Researcher: The target is Replication initiator A N-terminal domain-containing protein, from Eubacteriales.

Target sequence: MFTFFRLPKCLVNNVYFAELSADAKLLYAFFLDRVSLSIKNGWIDDKGRVFIYYSVKRVCKDLNCGTQKACKLLDELEKAGVLERKRQGPGKPNKLYLKKVF

Starting minibinder: SIYKTIRKALKSPHAVFAFMMIAEYMKDSPSGRRFKRIVDKYSRLYEEAKKKGPKEAKKIYRKMKEAIREWLKEQ

Here is the predicted structure of the unmutated complex.
Amino acid sequence: MFTFFRLPKCLVNNVYFAELSADAKLLYAFFLDRVSLSIKNGWIDDKGRVFIYYSVKRVCKDLNCGTQKACKLLDELEKAGVLERKRQGPGKPNKLYLKKVF
Amino acid sequence: SIYKTIRKALKSPHAVFAFMMIAEYMKDSPSGRRFKRIVDKYSRLYEEAKKKGPKEAKKIYRKMKEAIREWLKEQ
Repeated sequence: MFTFFRLPKCLVNNVYFAELSADAKLLYAFFLDRVSLSIKNGWIDDKGRVFIYYSVKRVCKDLNCGTQKACKLLDELEKAGVLERKRQGPGKPNKLYLKKVF
Repeated sequence: SIYKTIRKALKSPHAVFAFMMIAEYMKDSPSGRRFKRIVDKYSRLYEEAKKKGPKEAKKIYRKMKEAIREWLKEQ
């Protein structure tokens, strides 16, 4: 049985996203996959936004890359307007909000 | 559960994208397909309404929530 990640086609075929690297697009698909856990756990804030938890360490592991590249990919996604990161105080993981890409 | 998540989203004034995410992870069942159809319909209407202004968008979102509440009653 094959398993799949979902990658929105607009990230690939809309010129607005032409400057996103292939690794950044792949990372977005990993984040979408994580949303299923957020749905199960009720991770929606008081503004109605679904959020995920996903550390830089996890990005490094999942993409087999170093911290510099992981941070660059996250910066790419934020600059493209498809990701927002919210810091939570000391000792708390950042919340990641996926933004609508269509 | 997904039903608790839907009820939580219904309390929010701005959850169209959350409903779209929830719809993507619904089971492939007659009930789940109905939920996805509701969300597809109202998300498209919502995008059109946003072009007319926030008043029209809010009206469509209210209709979307009502349709989702009716769907919930059938579960």

Modeller: All the structures and binding outcomes here are computed predictions, not measurements.

Researcher: What do F17Q and E24D, in the binder's second helix, do together?

Modeller: Computed binding goes up. F17 lay against the target's K99, K100 and F102, whereas Q17 hydrogen-bonds to the backbone of target L98. The shorter acid at 24 moves its salt bridge from the target's R6 to K100. Either substitution could be responsible. This mutant becomes the template, the best design so far, on which further substitutions are made and judged.

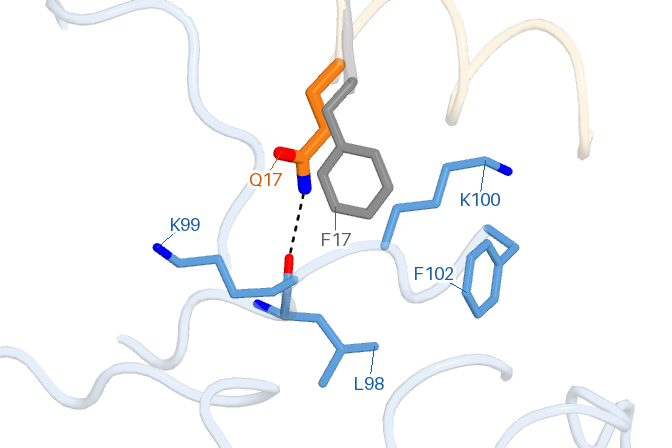
F17Q beside target L98, K99, K100 and F102, with the old side chain gray, the new one orange and target residues blue. Dashes in these pictures mark polar contacts in a single prediction; the text goes by what most predictions agree on, which may be fewer bonds.

Researcher: What about T5V, in the first helix, with Q17Y?

Modeller: The pair is computed to be unfavorable. T5 hydrogen-bonded to the backbone of target I39 and G42, but valine has no hydroxyl and only grazes them. Y17 gives up the bond to target L98 to rest against K99, K100 and F102. Either lost polar contact might matter.

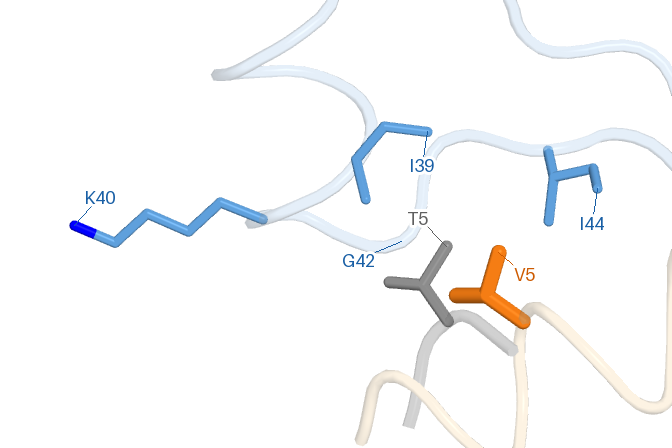
T5V near target I39, G42 and I44.

Researcher: And S12L, in the loop between those helices?

Modeller: That mutant is expected to be a stronger binder. Serine hydrogen-bonded to the backbone of target K47 and G48, while leucine only brushes I44, D45, D46 and G48. However, the binder's A18 now nestles against target I44 and forms a backbone hydrogen bond with G48, so the gain may come from how the neighborhood settles. S12L joins the template.

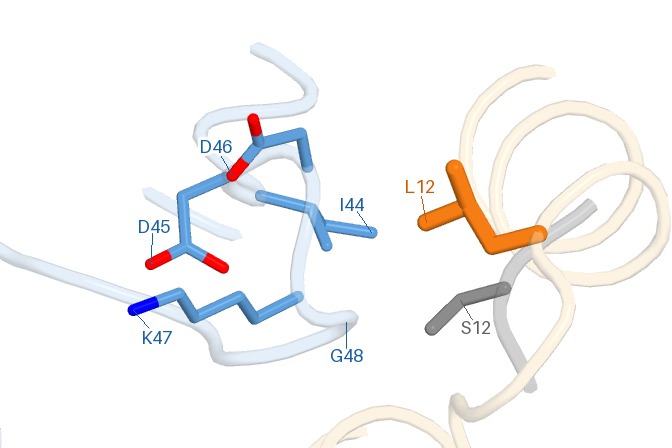
S12L at the target loop from I44 to G48.

Researcher: How does T5A with D24S fare?

Modeller: It is inferior by the score. Alanine still touches target I39 but loses threonine's hydrogen bond and its contact with G42 and I44. D24 only skimmed target R6 and K100 in this template, and S24 makes a backbone hydrogen bond to R6. Losing the hydroxyl at 5 or the charge near those basic residues could explain the drop.

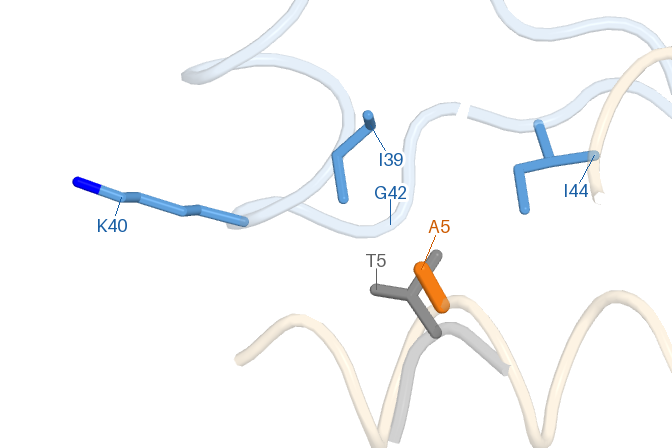
T5A near target I39, G42 and I44.

Researcher: What happens with I22Y, in the second helix?

Modeller: Computed binding goes down. Tyrosine keeps isoleucine's contact with target I39 and also reaches V50. But the binder's T5 comes away from target G42 and I44, and A18 loses its bond to G48. The larger ring may nudge its neighbors out of place.

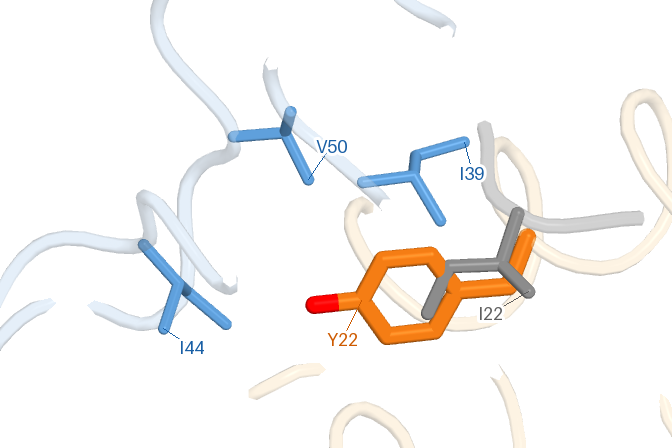
I22Y among target I39, I44 and V50.

Researcher: Suppose Q17Y is paired with Y25F, further along that helix.

Modeller: A weaker binder is expected. Q17 had only a light touch on target G48 by now, and Y17 finds no stable partner. F25 still covers target R6, V35, S36 and I39, but lacks tyrosine's hydrogen bonds to R6 and the L32 backbone. The missing hydroxyl is a plausible cause, though Q17Y may contribute.

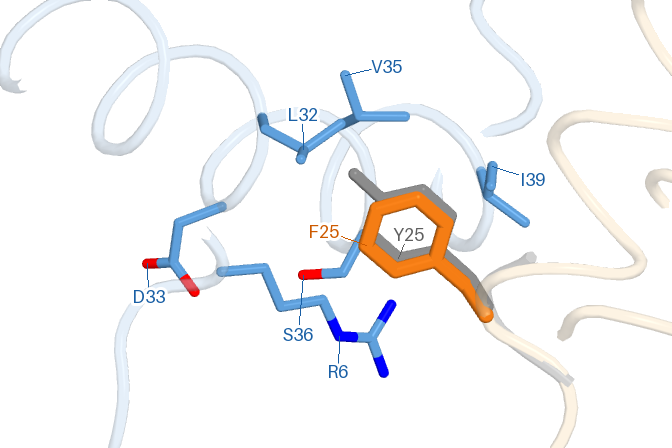
Y25F beside target R6, L32, V35, S36 and I39.

Researcher: What does A9V do in the first helix?

Modeller: It is computed to be strongly unfavorable. Both side chains make only glancing contact with target I44, yet the binder's T5 loses I44 and A18 loses its bond to G48. Perhaps a branched residue, less suited to a helix than alanine, disturbs the local fit.

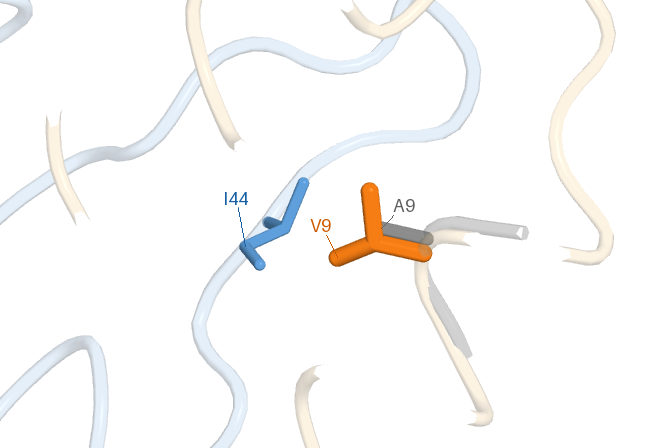
A9V next to target I44.

Researcher: And Y25P?

Modeller: This mutant is inferior by the score. Tyrosine's hydrogen bonds and its packing along the target helix vanish, leaving proline just within reach of target R6. Proline also lacks the backbone NH that a helix uses, and the binder's K36 now sits near the like-charged target K100.

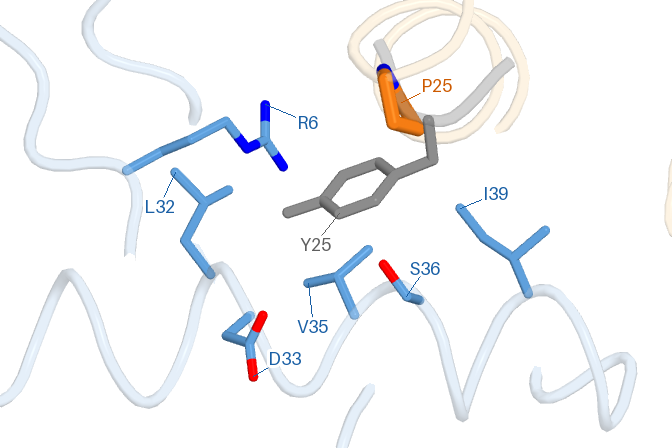
Y25P facing target R6, L32, V35, S36 and I39.

Researcher: How about S1L at the binder's tip, with K8Y in the first helix?

Modeller: Computed binding falls sharply. Position 1 is marginal to the interface with either residue. Y8 leans on target I44 instead of hydrogen-bonding to the G42 backbone as lysine did, and the binder's T5 loses I44. That points toward K8Y, but the pair does not isolate it.

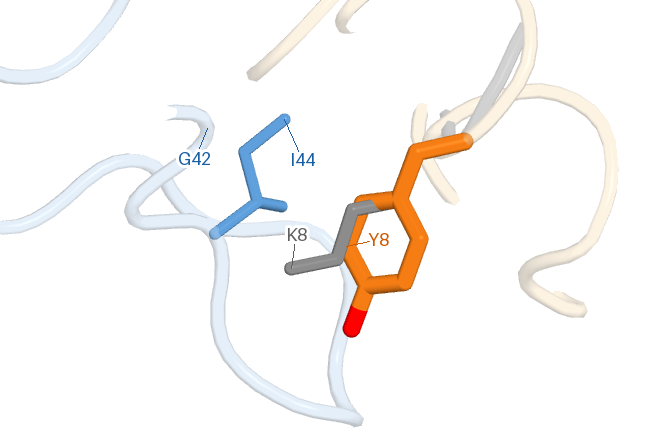
K8Y near target G42 and I44.

Researcher: What comes of two loop substitutions, L12I and A15Q?

Modeller: The mutant is expected to be a far weaker binder. L12 and A15 sat lightly against the target loop around G48. With both replaced, the binder cannot be placed reliably, so there are no new contacts to interpret.

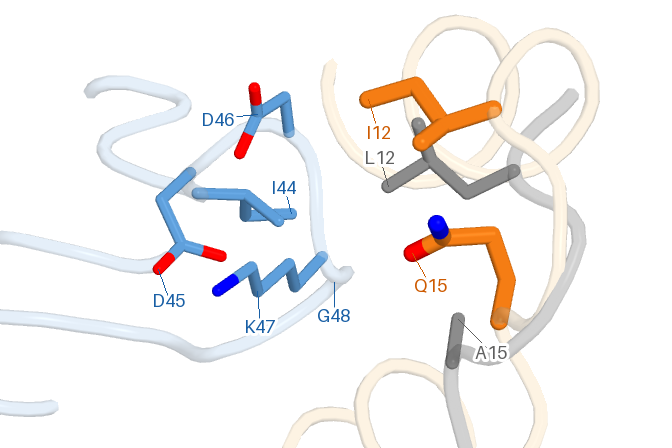
L12I and A15Q with the target loop from I44 to G48.

Researcher: And S1T alone?

Modeller: Computed binding is about level, and the template stays. Threonine, like serine, is small and polar and merely grazes target I39 and K40.

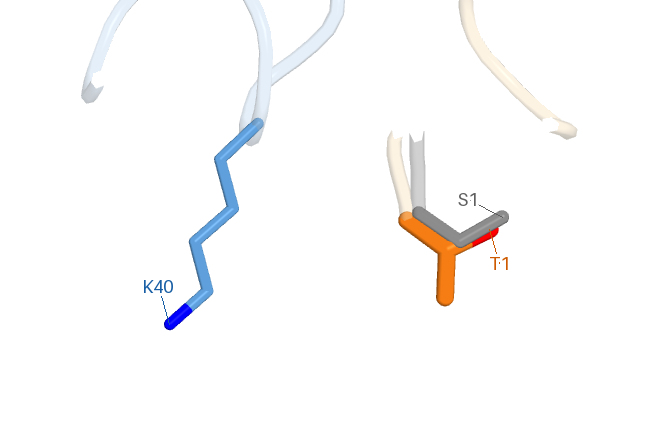
S1T near target K40.

Researcher: What does T5I do?

Modeller: It is far inferior by the score. Isoleucine touches target G42 but loses the hydrogen bond to the I39 backbone. The binder's I2 also leaves I39, and Y25 leaves target R6. Valine, alanine and isoleucine all lack threonine's hydroxyl, which suggests that it anchors this helix, although only T5I comes without a second substitution.

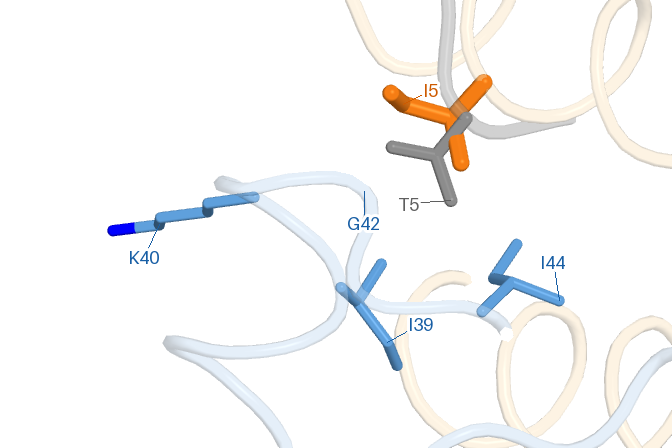
T5I near target I39, G42 and I44.

Researcher: What about A15I?

Modeller: Computed binding drops steeply. Alanine sat at the edge of target G48, and with isoleucine no dependable arrangement of the complex emerges. There may be too little room for a bulky side chain, but no contacts are available to confirm that.

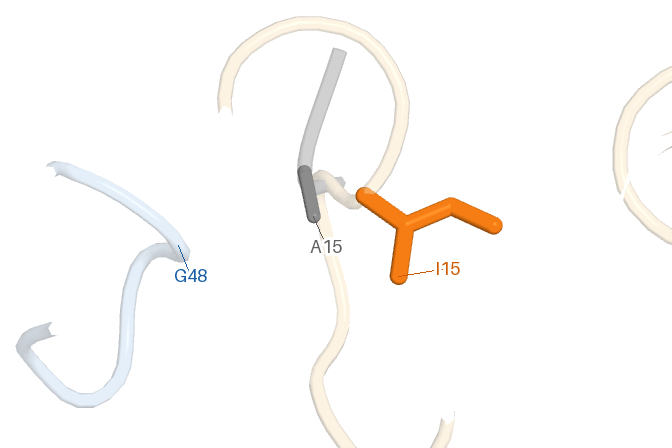
A15I with target G48.

Researcher: And L12I by itself?

Modeller: It is computed to be roughly neutral, so leucine stays. Isoleucine settles against target I44 and G48, where leucine made only light contact. Either hydrophobic shape seems acceptable, which implicates A15Q, alone or in combination, in the earlier double mutant's result.

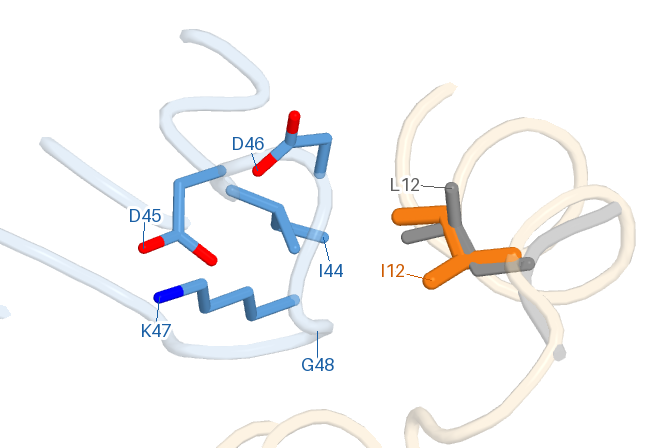
L12I at the target loop from I44 to G48.

Researcher: How does Y25R compare?

Modeller: The two are about equal by the score, and tyrosine is kept. Arginine preserves the hydrogen bond to the target's L32 backbone and the packing on V35, S36 and I39. It adds a hydrogen bond to S36, perhaps offsetting its like charge near target R6. The binder's A18 loses its bond to G48 here too, while L12 gains contacts, so that loss need not be decisive.

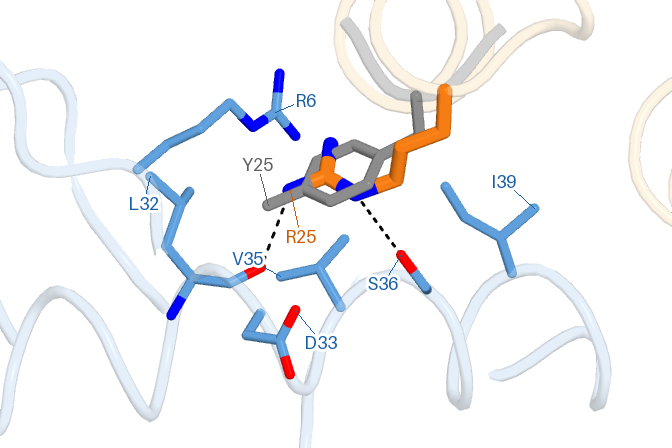
Y25R beside target R6, L32, V35, S36 and I39.

Researcher: What happens with M21W, in the second helix?

Modeller: It is computed to be favorable. Methionine touched target V35 and V50. Tryptophan keeps those and extends to L32, I39, L98, K99, K100 and F102, so its broad ring probably fills this largely hydrophobic surface better. The binder's D24 also forms a salt bridge with target R6. The gain comes despite Y25 losing its bond to R6, I2 and T5 shedding some packing, and the binder's K27 approaching R6. M21W enters the template.

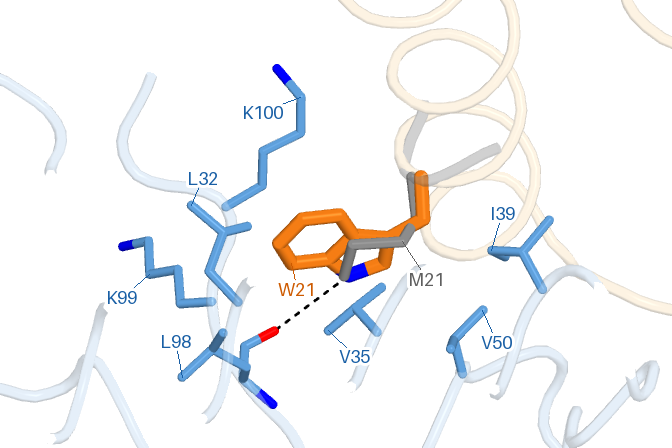
M21W among target L32, V35, I39, V50, L98, K99 and K100.

Researcher: And P13N, in the loop?

Modeller: Computed binding hardly moves, so proline remains. It only skimmed target D46, and asparagine has no consistent partner. Elsewhere, the binder's Y25 regains target R6 while it and W21 lose I39, changes that may cancel.

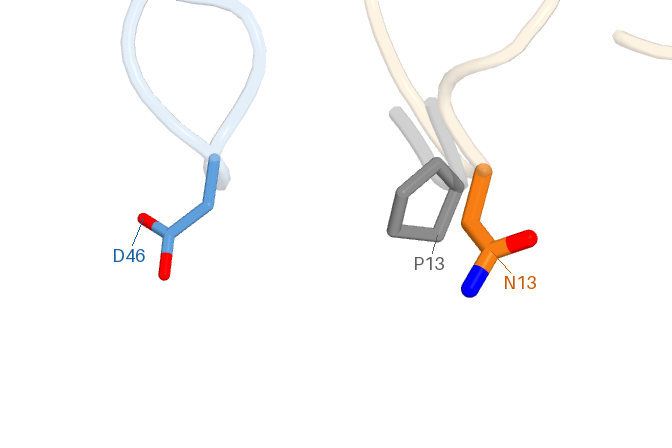
P13N near target D46.

Researcher: What does A15Q do on its own?

Modeller: That mutant is expected to be a weaker binder, and it is not kept. Glutamine presses on target G48, which alanine hardly reached, and the binder's A18 loses its backbone bond there. Taken with A15I, this suggests that position 15 needs to stay small.

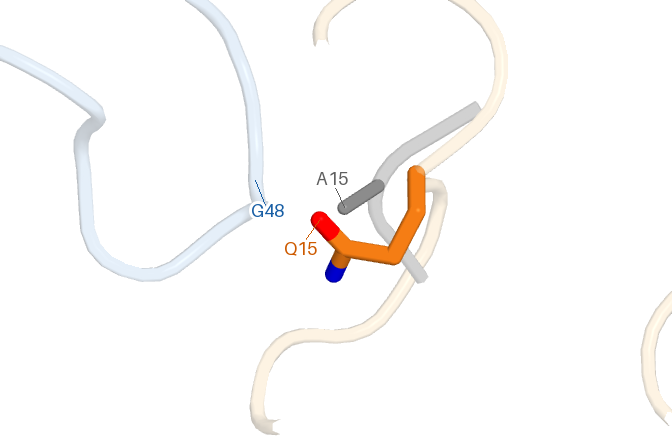
A15Q against target G48.

Researcher: Which design is best overall?

Modeller: The one carrying S12L, F17Q, M21W and E24D. It is far superior to the start by the score, and its interface is predicted with confidence.

Final sequence: SIYKTIRKALKLPHAVQAFMWIADYMKDSPSGRRFKRIVDKYSRLYEEAKKKGPKEAKKIYRKMKEAIREWLKEQ

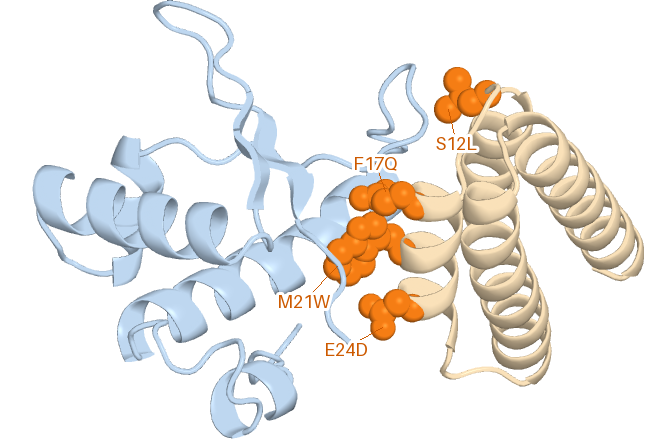
The final complex, with the target pale blue, the binder pale orange and side chains that differ from the start as orange spheres.

Researcher: So what does this target want from a binder?

Modeller: The predictions favor a large aromatic residue at binder position 21, spanning the target surface from L32, V35 and I39 across to V50, L98 and F102. Beside it, they favor isoleucine over tyrosine at 22, and a long side chain able to donate hydrogen bonds at 25, either tyrosine or arginine. An acid at 24 complements target R6 and K100, although D24 and Q17 earn their place only as a pair.

Along the target's I39 to G48 stretch, the favored binder offers hydrogen bonds to the backbone, from T5, K8 and the main chain of A18. Leucine or isoleucine suits 12, alanine suits 9 and 15, and positions 1 and 13 tolerate S1T and P13N. The predictions argue against a nonpolar residue at 5, extra bulk at 9 or 15, and proline at 25. Tyrosine at 8 or 17 is also suspect, though each appears only in double mutants.